# Nanobody substitutions against a RelE/ParE family toxin

The target is a type II toxin-antitoxin system RelE/ParE family toxin from a Chloroflexota bacterium.

Target sequence: MSSQDLTLPLRPFHEGAEFSLSFYERRGGASSIADFLAGLARKDRAVLAAHLERVAEHGPLYNPAKSTPLTSYDFLEFRGSGQQRVFWCYASGRRIVLLHGFTKKSSQTPRRELNRGERLRSELRSEIGE

Starting nanobody, numbered sequentially along the chain: EVQLVESGGGLVQAGGSLRLSCAASGSISSINGMGWYRQAPGKQRVVVASISSRGNTRYSNSVKGRFTISRDNAKNTVYLQMNSLKPEDTAVYYCWLLDSSFLEYWGQGTQVTVSS

Predicted starting complex, target first:
Amino acid sequence: MSSQDLTLPLRPFHEGAEFSLSFYERRGGASSIADFLAGLARKDRAVLAAHLERVAEHGPLYNPAKSTPLTSYDFLEFRGSGQQRVFWCYASGRRIVLLHGFTKKSSQTPRRELNRGERLRSELRSEIGE
Amino acid sequence: EVQLVESGGGLVQAGGSLRLSCAASGSISSINGMGWYRQAPGKQRVVVASISSRGNTRYSNSVKGRFTISRDNAKNTVYLQMNSLKPEDTAVYYCWLLDSSFLEYWGQGTQVTVSS
């Protein structure tokens, strides 16, 4: 068997002029962000998709109001239409990795969603070393 | 609803070649990414190759140089040319597609068996 990595935890889905976008894929092929997108209403998904396309083309800071660092965490947050949020992080090679999405029910991000983001970020770090 | 149908799998001797095809049918908006995953018995499903809407390709290290992914957008079809096949390539190969609304679709899989 090759000593090279046969497992890629990243599901690449879009290439833009500045960044490529990937879903994080857990062991066994599950992806929290893919499941979130599949469960969104068509209009809400379209708004997020348009934002992600612009992120890939121009970078995540093209609209700083839609891309927020989370001070205590090693990941950031994109905003969708209204209450949708997506946790993400940078990876080497001009990659953006989408970790987890959820719909907020209040002005504060629920602790359980932050905990899930932390678990997924830690898993990614273990798989790809960053 | 979108359906993905894989074809081209089978039994082949080591060193041989196979070409997998996956055609997408149904009500499809624009296609974003397409790719191939595989799952060997008792192992997790892993990416083999992917191709973006811009035509940029990525390969797992174990298949780089031996496998080639391509797509025919007029037919909504993705291909995997597999050369220099090895017994460790034995797996069920799944087609994967992401549409422009970021919905993903999976095929039911096609068996590839490489004998020594």

All the structures and binding effects we discuss are computed by a model, and none is measured at the bench.

## R54G + L103A

We begin by shortening two binder side chains. R54, in CDR2, lies against target E15 and G16, hydrogen-bonds to the E15 backbone and forms a salt bridge with E57. L103, in CDR3, rests on the target's helical A38 and R45.

Predicted binding is weaker, and we keep the starting design. The model cannot place this variant with confidence. Losing either the charge or the nonpolar surface could be responsible.

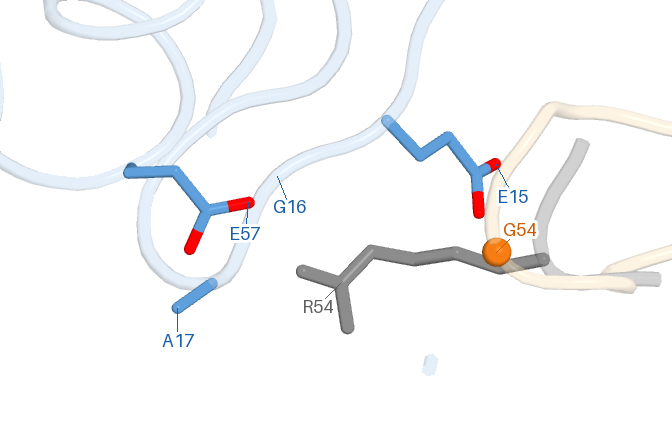
R54G beside target E15, G16 and E57, with the old side chain in gray, the new in orange and target residues in blue. Here and below, any dashes link polar atoms that lie close in one sampled model; some don't hold up in repeat predictions, and the text doesn't count them.

## R58Y

Next, tyrosine replaces the binder's R58, a CDR2 residue that leans on target P12.

The substitution is computed to be unfavorable. Again there is no reliable pose to inspect, so we can only suspect that a rigid ring fits less well than a flexible arginine.

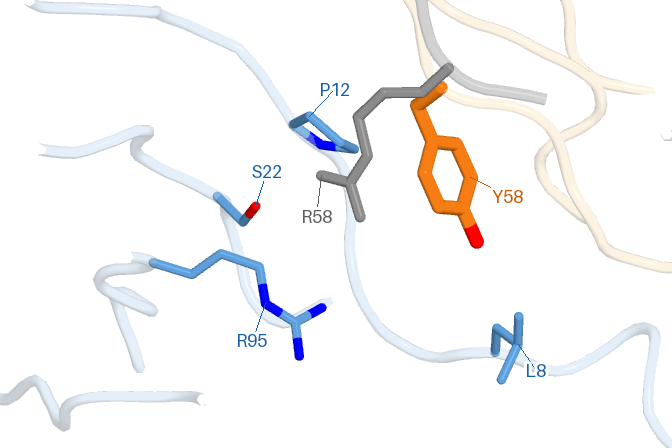
R58Y with target L8, P12 and R95.

## R54K

Now the binder's R54, which touches target E15, G16 and E57, becomes lysine.

Predicted binding is about the same, so the starting design stays. K54 lies against E15, without the backbone hydrogen bond or the salt bridge. Those bonds appear dispensable, and a long, positive side chain near this acidic patch may be enough.

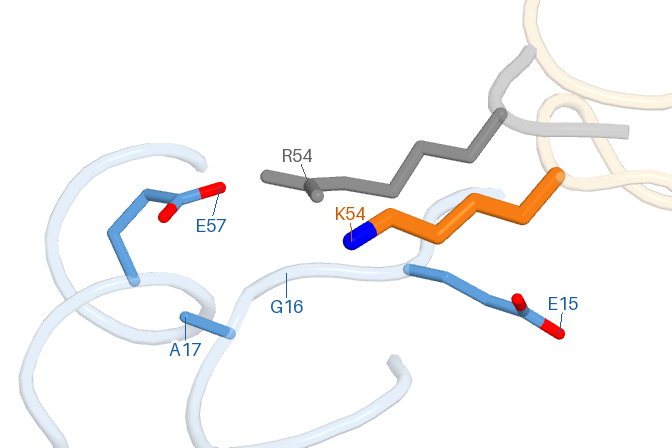
R54K with target E15, G16 and E57.

## S52Y + Y59V

Both substitutions are in CDR2, where S52 sits against target E15 and Y59 has no lasting contact with the target.

By the score, this design is level with the start, and we do not adopt it. Y52 only grazes target P12 and F13, V59 stays out of the interface, and framework Y37 loses its hydrogen bond to target E25. The added ring seems to find little to hold.

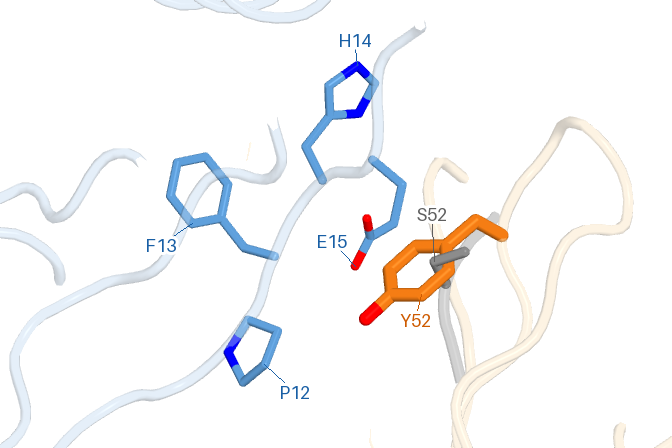
S52Y with target P12, F13, H14 and E15.

## S53N

The binder's S53, also in CDR2, makes no consistent contact with the target. Here it becomes asparagine.

Predicted binding is stronger, making this the best design so far. N53 settles against target H14 and E15 and hydrogen-bonds to the E15 backbone, while binder S52 gains its own hydrogen bond to E15. The amide probably supplies the reach that serine lacks.

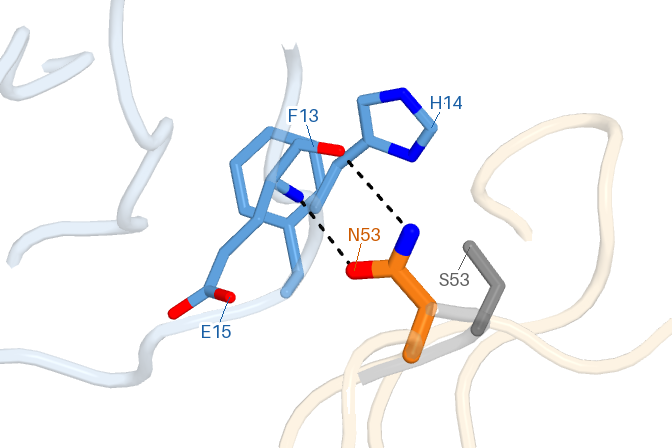
S53N with target F13, H14 and E15.

## F102L

Keeping N53, we move to CDR3 and put leucine in place of F102. In this design the ring touches target F13, H14, A49, L52 and E53.

The substitution is computed to be strongly favorable, and we carry it forward. L102 gives up H14 and E53, keeps F13, A49 and L52, and adds F23, L37, R45 and L48. Binder N32 also gains a hydrogen bond to the target's F13 backbone. Leucine likely fits the largely hydrophobic pocket between strands and helices better than a flat ring does. A smaller residue can make the fuller contact.

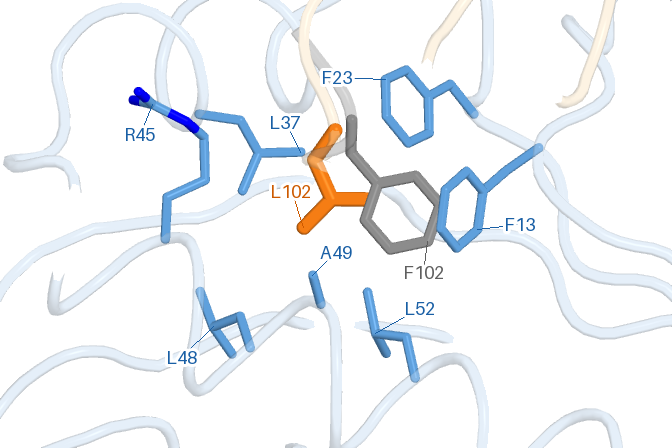
F102L among target F13, F23, L37, R45, L48, A49 and L52.

## S50L + W96E

The binder's S50, in CDR2, touches target P12, and W96, in CDR3, covers R11 and P12. They become leucine and glutamate.

The result is far inferior by the score. L50 reaches target L6, R11 and P12, and E96 forms a salt bridge with R11, but the pose shifts. Binder N32 slips off target F13, and N53 off E15. Crowding by leucine or loss of the broad tryptophan surface could each explain this, and the new salt bridge does not compensate.

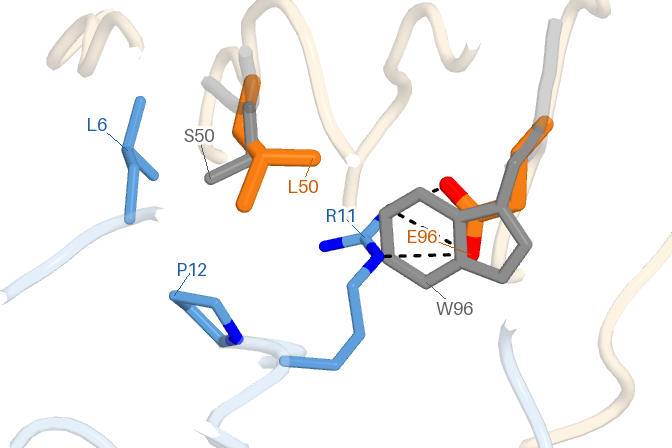
S50L + W96E with target L6, R11 and P12.

## N53G

Glycine now replaces the binder's N53, which lies against target H14 and E15 and bonds to the E15 backbone.

Predicted binding is much weaker. G53 has no stable hold on the target, and binder W96 loses contact with target P12. As with serine, a residue too short to reach seems to leave this spot unanchored, and glycine may also loosen the loop.

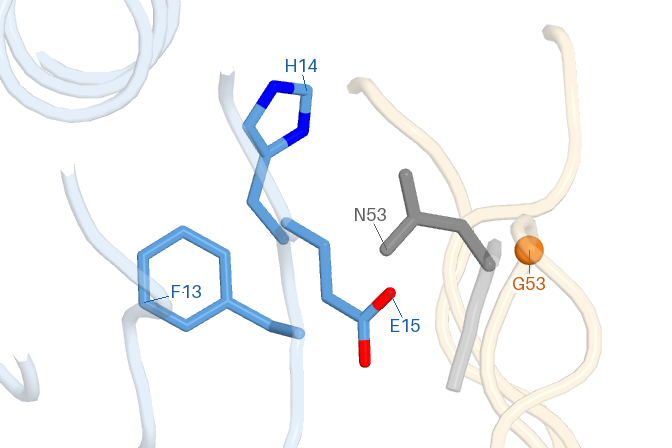
N53G with target F13, H14 and E15.

## N53G + L103F

This design pairs glycine in place of binder N53, the partner of target H14 and E15, with phenylalanine in place of L103, which rests on target R45.

The pair is computed to be strongly unfavorable. G53 again sits idle, F103 only brushes R45, and binder S52 loses its hydrogen bond to target E15, although R58 gains a salt bridge there. N53G alone is already very costly, so we learn only that L103F does not rescue it.

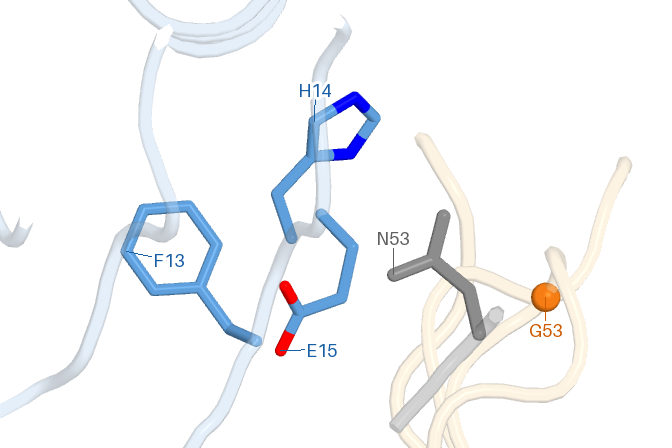
N53G with target F13, H14 and E15.

## S30R + D99F

The binder's S30, in CDR1, has no regular partner on the target, and D99, in CDR3, only skims target F13. They become arginine and phenylalanine.

This design is superior by the score and becomes the best design so far. R30 forms a salt bridge with the target's helical E53, F99 still only skims F13, and framework W106 comes against target R11. The charge pair is a tempting explanation, but removing the aspartate may also matter, and neither substitution is tested alone.

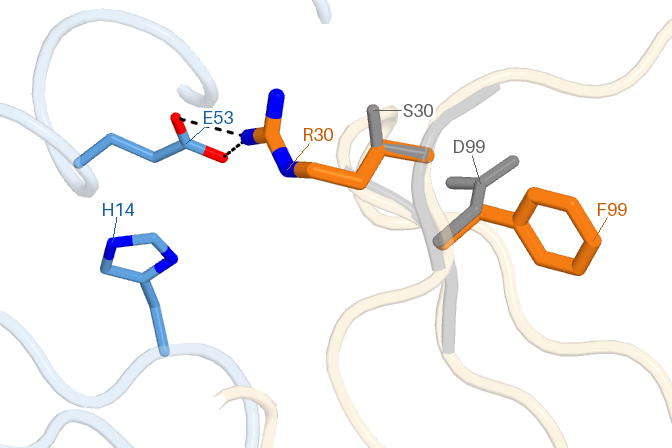
S30R + D99F, with target H14 and E53.

## S100M

With R30 and F99 in place, we try methionine at S100, a CDR3 residue in light contact with target F13, A49 and E53.

Predicted binding is far weaker. M100 presses against target H14 and E53, while packing is lost between binder N32 and target F13, Y37 and E25, and S50 and P12. The longer side chain may make its own contacts at the expense of the surrounding fit.

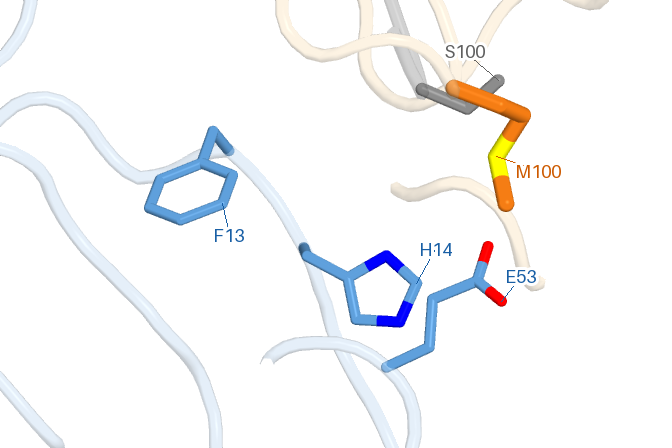
S100M with target F13, H14 and E53.

## S101T

Next door, binder S101 hydrogen-bonds through its backbone to target R45. It becomes threonine.

The substitution is computed to be roughly neutral, and serine stays. T101 makes the same bond, which is presumably indifferent to an extra methyl group on the side chain.

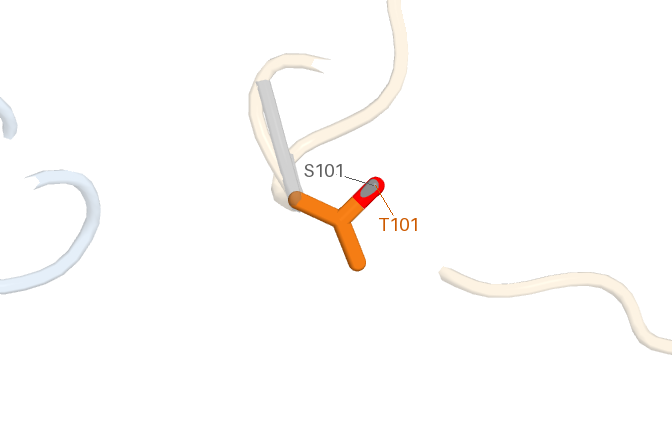
S101T, with no target residue near enough to be drawn.

## R54Y

We return to binder R54, which now lies against target E15 and bonds to its backbone, and substitute tyrosine.

By the score, this design is greatly inferior, and the model finds no convincing pose. Lysine is tolerated here, whereas tyrosine and the glycine-containing design both fall behind. That suggests a preference for a flexible, positive side chain beside the target's glutamates.

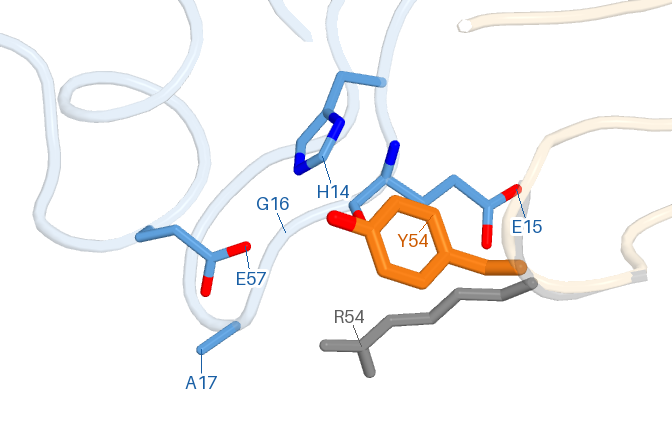
R54Y laid onto the earlier design's pose, with target E15, G16 and E57.

## G33I + S52H

The binder's G33, in CDR1, barely reaches target P12 and F13, while S52 touches and hydrogen-bonds to E15. Both grow, to isoleucine and histidine.

Together they are computed to be highly unfavorable. I33 meets target F13, and H52 hydrogen-bonds to H14 and the E15 backbone. However, binder R30 loses its salt bridge with target E53, and Y37 its hydrogen bond to E25. The added bulk may displace the binder, though we cannot assign the cost to one substitution.

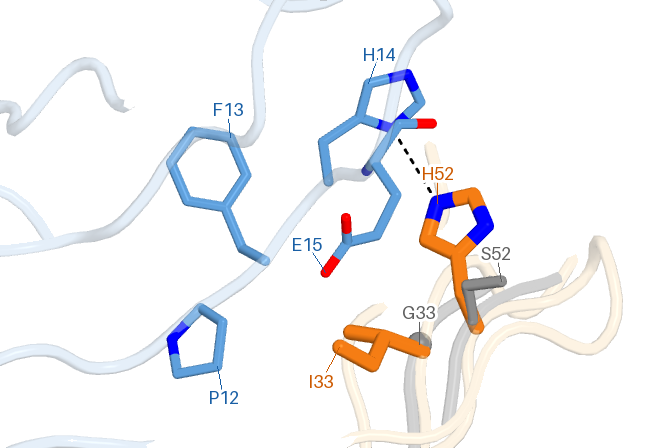
G33I + S52H with target P12, F13, H14 and E15, the old binder laid onto the new pose.

## G33S + L102I

Here binder G33, at the edge of target P12 and F13, becomes serine. L102, seated in the target pocket that includes F13, F23, L48 and L52, becomes isoleucine.

Predicted binding is a great deal weaker. S33 hydrogen-bonds to the backbone of target P12 and F13, but binder S50 loses P12, and I102 no longer reaches target F23, L48 or L52. A poorly filled pocket, crowding at position 33, or both could outweigh the new bonds.

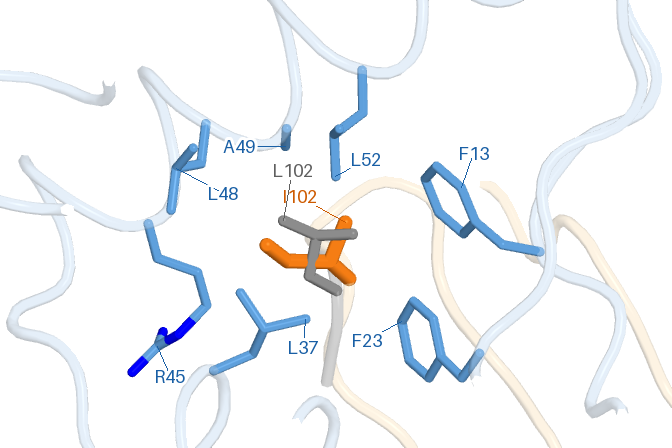
L102I among target F13, F23, L37, R45, L48, A49 and L52.

## L98I

The binder's L98, in CDR3, lies against the aromatic rings of target F13 and F23. It becomes isoleucine.

This substitution is computed to be unfavorable. I98 touches the same residues, so the contacts do not explain the result. Branching closer to the backbone may subtly alter the fit.

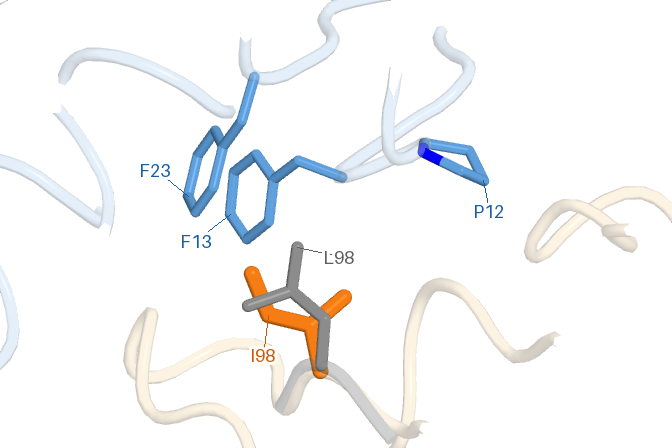
L98I with target P12, F13 and F23.

## N56S

In CDR2, binder N56 touches and hydrogen-bonds to target E15. We shorten it to serine.

Predicted binding is essentially unchanged, and asparagine stays. S56 keeps the hydrogen bond without the packing, and binder R54 regains its salt bridge with target E57. Either small polar side chain seems adequate.

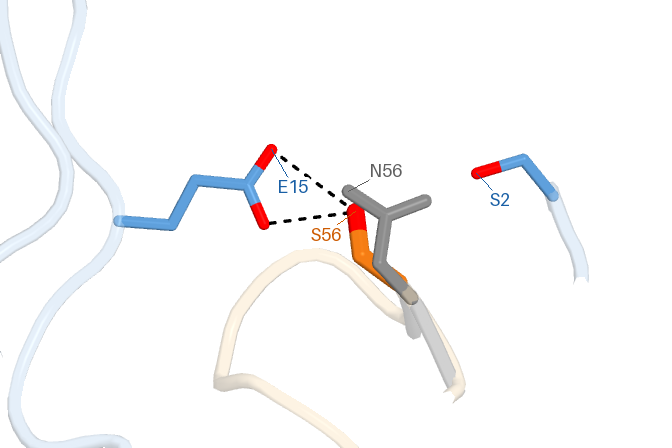
N56S with target S2 and E15.

## L102I

Now isoleucine alone replaces binder L102, which contacts target F13, F23, L37, R45, L48, A49 and L52.

The design is inferior by the score. I102 again misses F23, L48 and L52, suggesting that the pocket selects for shape as well as hydrophobicity. The drop is smaller than for G33S + L102I, so G33S probably adds a cost of its own in that pair.

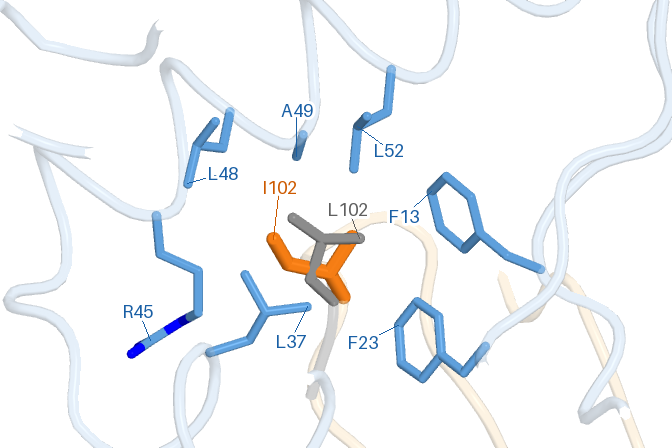
L102I within the target pocket of F13, F23, L37, R45, L48, A49 and L52.

## What this target wants

The best design overall carries S30R + S53N + D99F + F102L. Its predicted binding is much stronger than that of the start, and its interface is modelled with confidence.

Final sequence: EVQLVESGGGLVQAGGSLRLSCAASGSISRINGMGWYRQAPGKQRVVVASISNRGNTRYSNSVKGRFTISRDNAKNTVYLQMNSLKPEDTAVYYCWLLFSSLLEYWGQGTQVTVSS

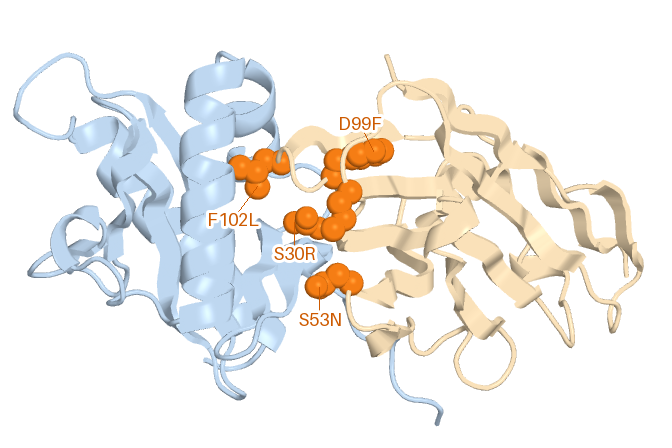
The final complex, with the target in pale blue, the binder in pale orange and the side chains that differ from the start as orange spheres.

The predictions favor leucine at binder position 102, filling the target's hydrophobic pocket, and another at 98 against target F13 and F23. Around target H14 and E15, they favor a polar CDR2, with asparagine at 53, a long positive residue at 54 and a small hydrogen-bonding residue at 56. They also favor R30, facing target E53, together with F99. The supporting contacts we retain include binder W96 and E104 on target R11, Y37 on R11 and E25, and N32 on F13 and H14.

The predictions argue against isoleucine at binder positions 98 and 102, glycine at 53, tyrosine at 54 or 58, and methionine at 100. Designs that enlarge G33 or carry S50L + W96E also fare poorly, though those substitutions are only tested in pairs. Against this target, a new hydrogen bond or salt bridge seems worthwhile only when the surrounding fit survives.